Nanobody swaps against SpoVG

The target is the bacterial putative septation protein SpoVG: MEITEIRIHLRNEERLKAFATVTFDNTFVVHNMKIVNGNKGLIVCMPSRKIKDGTYKDIAHPITNEFRSKLENAVIKEYEKALKEQGSSAAAQKK

The starting nanobody, numbered sequentially along its chain, is: QVQLVESGGGLVQVGGSLRLSCVVSGSIFSGDRMGWYRQAPGKRREMVADIYRDYFDDYAGSVKGRFTISRDNAKKTSYLQMNNVKPEDTGVYYCRLLYYDDYWGQGTQVTVSS

This is the structural model for those sequences.
Amino acid sequence: MEITEIRIHLRNEERLKAFATVTFDNTFVVHNMKIVNGNKGLIVCMPSRKIKDGTYKDIAHPITNEFRSKLENAVIKEYEKALKEQGSSAAAQKK
Amino acid sequence: QVQLVESGGGLVQVGGSLRLSCVVSGSIFSGDRMGWYRQAPGKRREMVADIYRDYFDDYAGSVKGRFTISRDNAKKTSYLQMNNVKPEDTGVYYCRLLYYDDYWGQGTQVTVSS
Repeated sequence: MEITEIRIHLRNEERLKAFATVTFDNTFVVHNMKIVNGNKGLIVCMPSRKIKDGTYKDIAHPITNEFRSKLENAVIKEYEKALKEQGSSAAAQKK
Repeated sequence: QVQLVESGGGLVQVGGSLRLSCVVSGSIFSGDRMGWYRQAPGKRREMVADIYRDYFDDYAGSVKGRFTISRDNAKKTSYLQMNNVKPEDTGVYYCRLLYYDDYWGQGTQVTVSS
């Protein structure tokens, strides 16, 4: 299973850094992944739905540790790239 | 086919410590959210702590500073370290895994005696 496209939508909040949309094998897309600043650094949270007792359940997620690591590393790498590109355009936003 | 087995419950004196363990068995373990819940006699089951991956941990106000949740993904195990226990911590403690389905363990009794 290949990760074929990652789109980052920056939020730049204290904990919620960005949303990510990830396309697999050029055939399947998952929206609303989140890049979040956790206690031990950045993590990628899967899209989730609030359930009856007020907690959250992931609605799409990896089922192997190997693929979870591959996905998270790829999304964080793309997030860091998007940050670098935003920094390059920051002077233009000073109006 | 996913099963959760709690252990480590028992009798503990006020101010004492106890460590609960929850082992997840089955063909898969990539659940992002694990938790510990408790139910005292005559009360609703309440969240005690939960952990997202091994990065975010959150606690009920009544246990904050005294209890610590952790997980070891290689061992498929969640832990609840209970320190400075109080009588109101008495109850049945349940491990929870939110994954394909909502999985619960059978529960382990914790009794705090003075």

All structures and binding effects described here are computed predictions, not measurements.

The first mutant, Y55P+L98F+Y100G, is predicted to disfavor complex formation. It changes one binder residue in CDR2 and two in CDR3, two of the nanobody's three variable loops. Neither it nor the starting sequence settles reliably on the target, so contacts cannot explain the result. The starting sequence remains the working design.

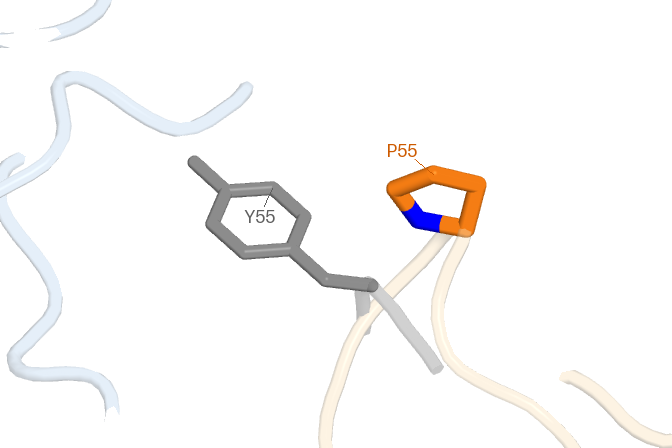
Y55P, with no target residue near enough to draw; close-ups show old side chains in gray, new ones in orange and target residues in blue. The close-ups each come from a single predicted structure, whose polar contacts are dashed; the text follows the consensus of the predictions, so the two can differ.

The L98Y variant's predicted engagement with the target fades. A larger aromatic side chain with a hydroxyl replaces the CDR3 leucine, but the binder's placement stays uncertain and offers no explanation. L98 stays.

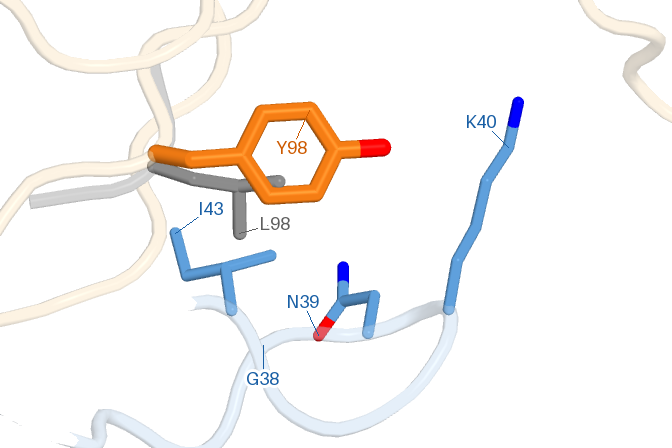
L98Y, with target residues G38, N39, K40 and I43.

D32E is predicted to be binding-neutral. It lengthens an acidic CDR1 side chain by one carbon while preserving the charge. There is still no dependable binding arrangement, and the swap is not adopted.

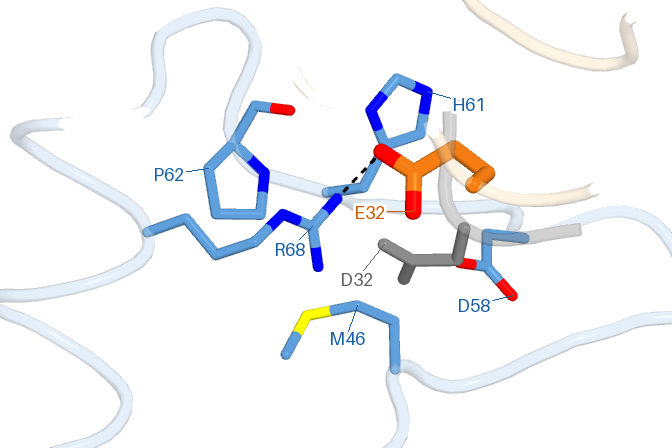
D32E, with target residues M46, D58, H61, P62 and R68.

With Y55N, the modelled complex seems more tightly bound. A well-defined interface now appears, with this CDR2 asparagine resting against the target's G38, K40 and I43. Its backbone hydrogen-bonds to target N39, and its side chain to the backbone of target K40 and G41. A small, neutral amide plausibly suits the exposed backbone of this loop better than a bulky ring does. This mutant becomes the working design.

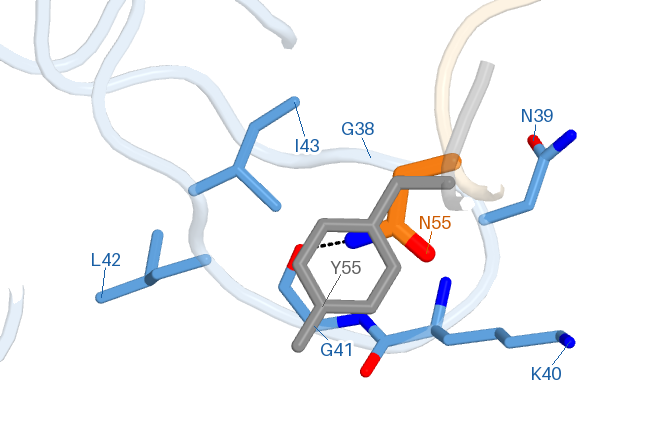
Y55N, with the target stretch from G38 to I43.

If the binder undergoes R53Y, its complex with the target is expected to form less readily. In CDR2, R53 lies against the target's R68, despite their like charges, and forms a salt bridge with target E72. With tyrosine, the binder cannot be placed reliably. The salt bridge may matter in this version of the interface, and R53 is retained.

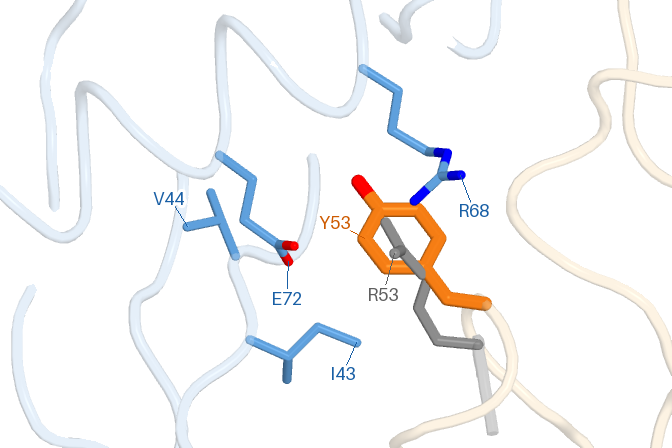
R53Y, with target residues I43, V44, R68 and E72.

D57L likely disfavors complex formation in the prediction. The binder's CDR2 aspartate hydrogen-bonds to target N39, which a leucine side chain cannot do, and the arrangement becomes uncertain. Losing that polar link is a reasonable explanation. D57 stays.

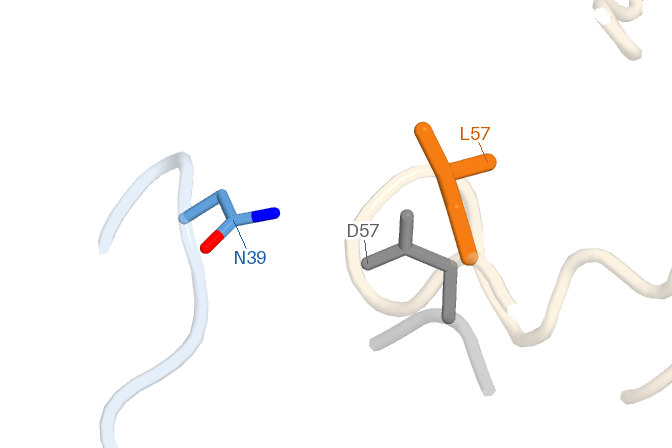
D57L, with target residue N39.

The S30R variant's engagement with the target is predicted to weaken. The CDR1 serine only grazes target N65, and with arginine no clear complex emerges. So light a contact explains little, though a long, positive side chain may be awkward near the helix carrying target R68. The swap is dropped.

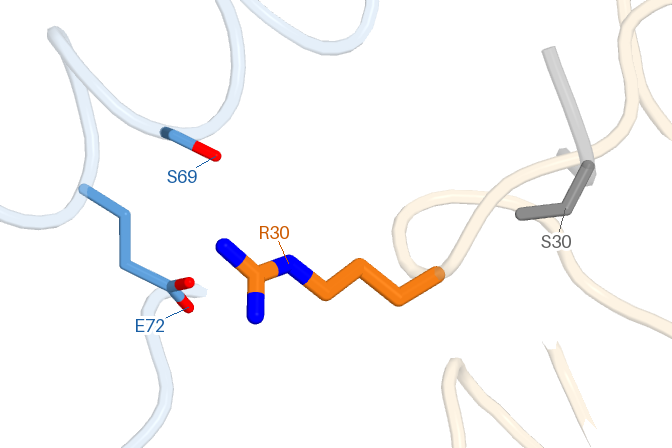
S30R overlaid on the earlier complex, with target residues S69 and E72.

D32N is neutral for predicted binding. The binder's D32 forms a salt bridge with target R68 but also sits near the like-charged target D58. Asparagine only brushes target D58, H61 and R68, while binder S30 gains a hydrogen bond to target N65. Removing the charge removes both an attraction and a repulsion, which may roughly cancel. The working design is unchanged.

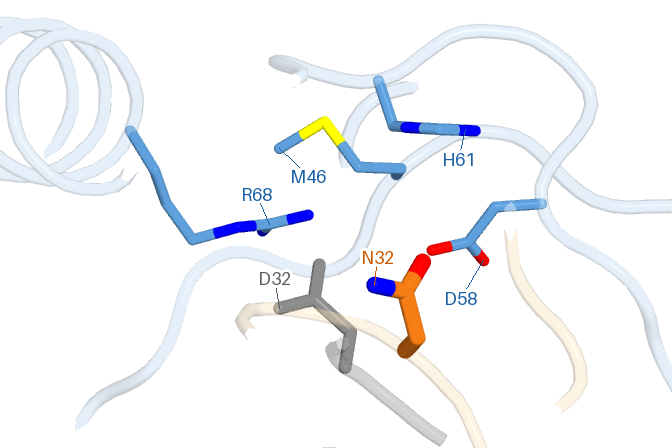
D32N, with target residues M46, D58, H61 and R68.

With S30R+G31P+R53Y, the modelled complex seems far more loosely bound. The binder's S30 had a faint contact with target N65, G31 had no steady partner, and R53 met target R68 and E72. The mutant has no dependable position on the target. Two of these swaps have already been unfavorable alone, so the proline's share cannot be judged. None is kept.

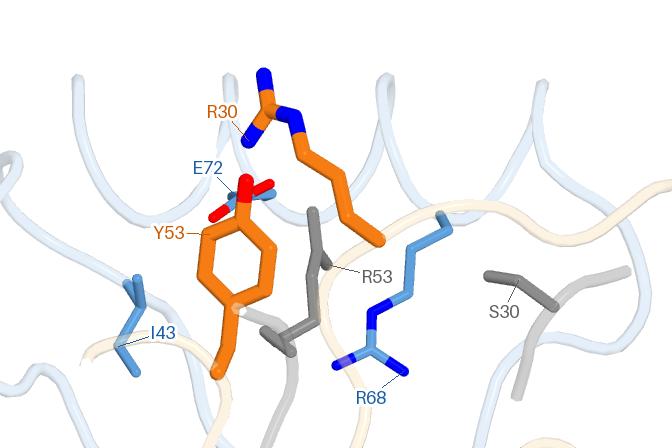
R53Y and S30R, with target residues I43, R68 and E72.

If the binder undergoes D57T, the complex is expected to form much less readily. The aspartate's hydrogen bond to target N39 again gives way to an unresolved interface. Threonine can hydrogen-bond, so polarity alone appears insufficient. Taken with the leucine result, this suggests that aspartate's charge or geometry matters, and it stays.

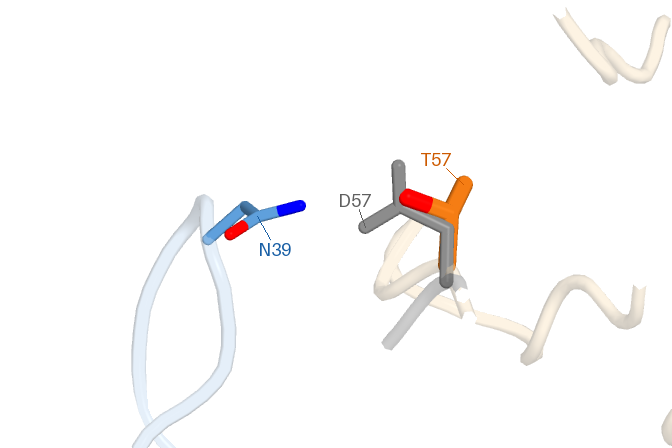
D57T, with target residue N39.

N55E is predicted to disfavor complex formation. The asparagine's hydrogen bonds to the target loop from N39 to G41 are replaced by no dependable contacts. Glutamate is longer, charged and unable to donate a side-chain hydrogen bond, so it probably matches that backbone poorly. N55 is retained.

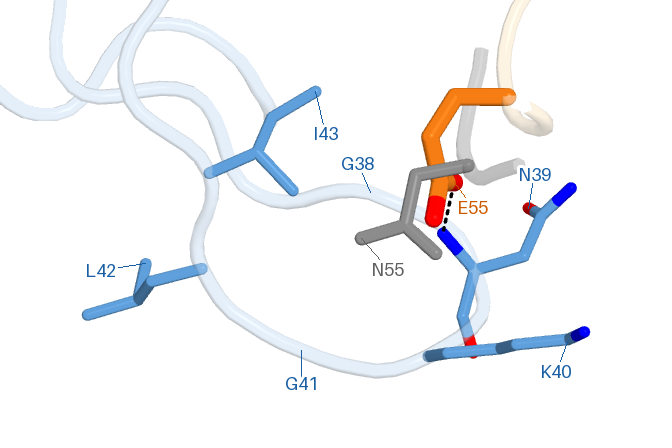
N55E, with the target stretch from G38 to I43.

The F29Q+D32N+F56V variant's predicted engagement with the target intensifies. In CDR1, F29 only skimmed target N65, whereas Q29 lies against target T64 and N65 and hydrogen-bonds to the latter's backbone. N32 replaces the aspartate's mixed charge interactions with hydrogen bonds to target D58 and R68. In CDR2, F56 leaned on target R15 and I43, while V56 hydrogen-bonds through its backbone to target N39.

Elsewhere, binder S30 gains hydrogen bonds to target N65 and R68, and binder N55 loses its bond to the backbone of target K40. The richer polar network around CDR1 may explain the gain, but no single swap can be credited, and D32N alone was neutral. All three enter the working design.

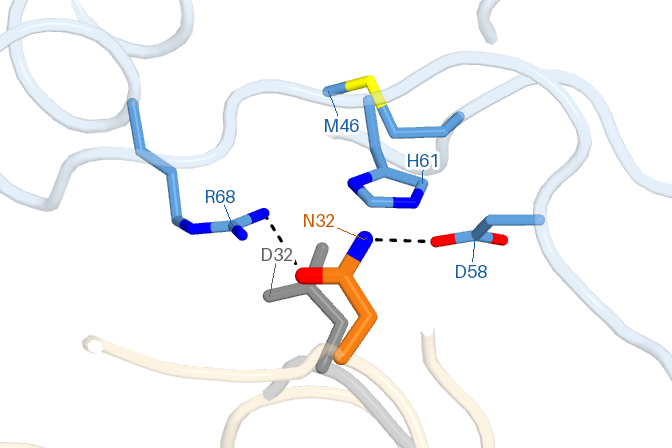
D32N within the triple mutant, with target residues M46, D58, H61 and R68.

N55Y is a large loss for predicted binding. The restored tyrosine spreads over target V36, N37, G38 and I43, but lacks asparagine's hydrogen bond to the backbone of target N39, and the binder shifts. Binder R33 gains a salt bridge with target D58, and binder Y37 now contacts and hydrogen-bonds to target T55. Meanwhile binder N32, R33 and Y52 lose their hydrogen bonds to target D58, Y56 and M46, respectively. The ring seems to push the binder out of register, at a cost the new contacts do not repay. N55 stays.

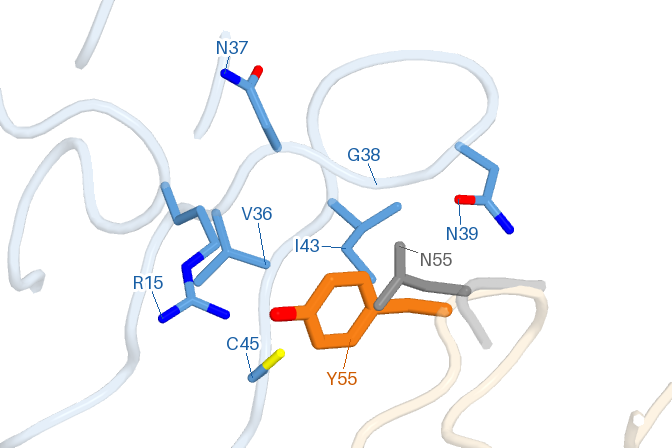
N55Y, with target residues R15, V36 to N39, I43 and C45.

With R33S+L98F+Y99L, the computed complex seems much more loosely bound. In CDR1, R33 lay along target Y56 and hydrogen-bonded to its backbone. In CDR3, L98 met target T55, and Y99 met target H61 and I63. After the swaps the binder has no clear resting place. Shortening the arginine, enlarging the leucine or removing the tyrosine ring could each spoil the fit, and their effects cannot be separated. All are discarded.

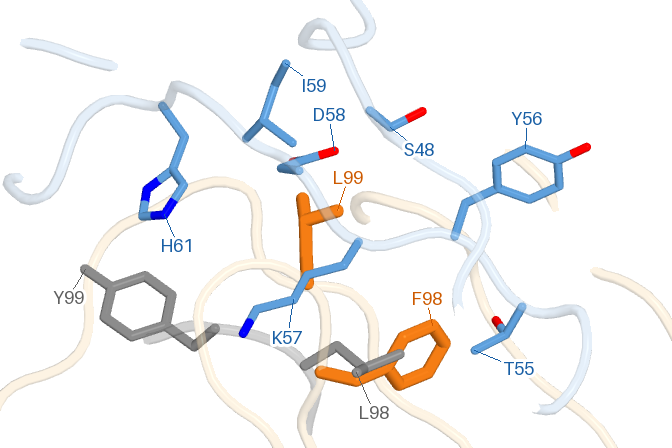
Y99L and L98F overlaid on the earlier complex, with target residues S48, T55 to I59 and H61.

If the binder now undergoes R53Y, the complex is expected to form more readily. Tyrosine keeps the contact with target R68, giving up both the like-charge repulsion and the salt bridge to target E72. Binder N32 gains contact with target H61, while binder S30 loses its hydrogen bonds to target N65 and R68.

An aromatic ring can be a good neighbor for arginine, yet this same swap was unfavorable before F29Q+D32N+F56V. Perhaps the remodelled interface depends less on the salt bridge. A swap's effect evidently depends on its background, and this time Y53 joins the working design.

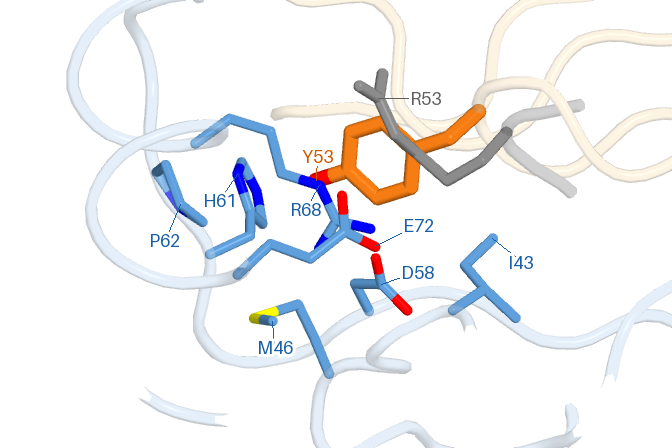
R53Y, with target residues I43, M46, D58, H61, P62, R68 and E72.

G31P is predicted to strongly favor complex formation. Neither glycine nor proline at this CDR1 position makes a steady target contact, so the effect appears indirect. Neighboring S30 settles against target T64 and N65 and regains its hydrogen bond to N65. Binder Q29, N32 and L98 lose their close contacts with target T64, H61 and T55, respectively. Proline restricts the backbone and may hold CDR1 in a shape suited to binding, although it did not rescue the earlier mutant containing S30R. P31 is carried forward.

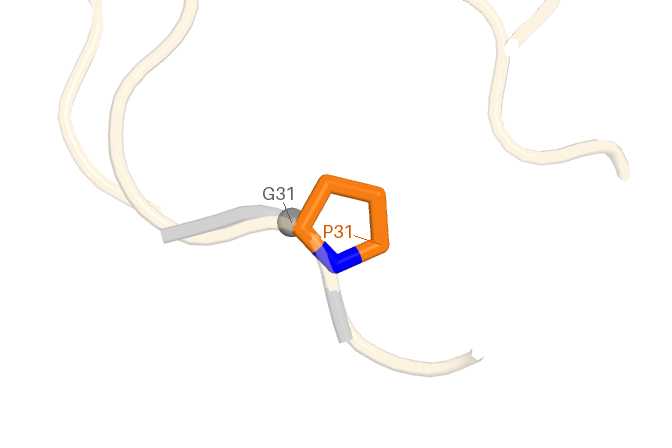
G31P, with no target residue near enough to draw.

The V56N variant's predicted engagement with the target fades sharply. Binder V56 hydrogen-bonds to target N39 through its backbone, and with asparagine the arrangement becomes uncertain. Asparagine has the same backbone groups, so that contact does not explain the loss. A hydrophobic side chain, whether valine or the earlier phenylalanine, may help support CDR2. V56 stays.

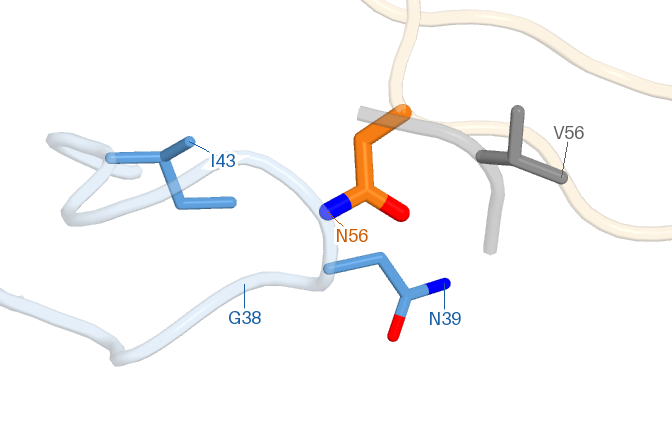
V56N, with target residues G38, N39 and I43.

The best design overall carries F29Q+G31P+D32N+R53Y+Y55N+F56V. It is predicted to bind far better than the starting nanobody, with a well-defined interface. Its sequence is: QVQLVESGGGLVQVGGSLRLSCVVSGSIQSPNRMGWYRQAPGKRREMVADIYYDNVDDYAGSVKGRFTISRDNAKKTSYLQMNNVKPEDTGVYYCRLLYYDDYWGQGTQVTVSS

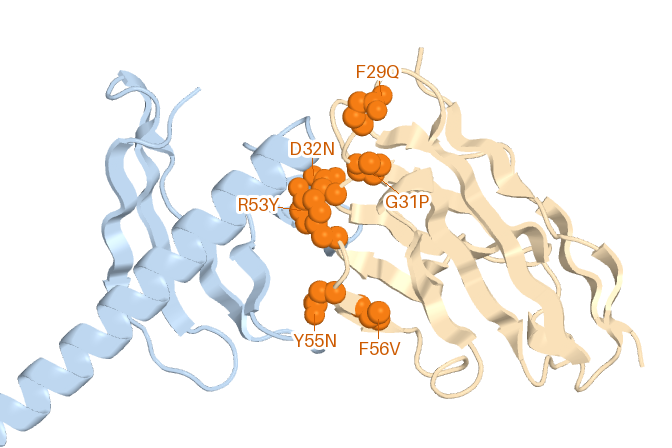
The final complex, with the target in pale blue, the binder in pale orange and the side chains that differ from the start as orange spheres.

At the target's N39 loop, the predictions favor a small amide at binder position 55, bonding to the backbone and resting against target I43. Next to it they favor a hydrophobic residue such as V56, and aspartate at 57, although D57 is not among the final interface's main contacts. At the target's T64 and N65, they favor polar Q29 and S30, followed by a rigid P31. Neutral N32 hydrogen-bonds to target D58, and aromatic Y53 lies against target R68, a preference seen only once the swaps at 29, 32 and 56 are in place.

The rest of the modelled interface rests on original residues whose individual importance is less well tested. Binder Y52 covers target I43, C45 and D58 and hydrogen-bonds to M46 and D58. Binder R33 holds target Y56, and binder R96 forms a salt bridge with target D53. In CDR3, L98 meets target I51 and K57, Y99 meets target H61, and Y100 meets target I63 while its backbone bonds to target K57.

The predictions argue against tyrosine or glutamate at binder position 55, asparagine at 56, leucine or threonine at 57, arginine at 30 and tyrosine at 98, each in the background tried. Overall, they favor compact hydrogen-bonding side chains at the target's loops, with aromatic and hydrophobic residues covering the surface between them.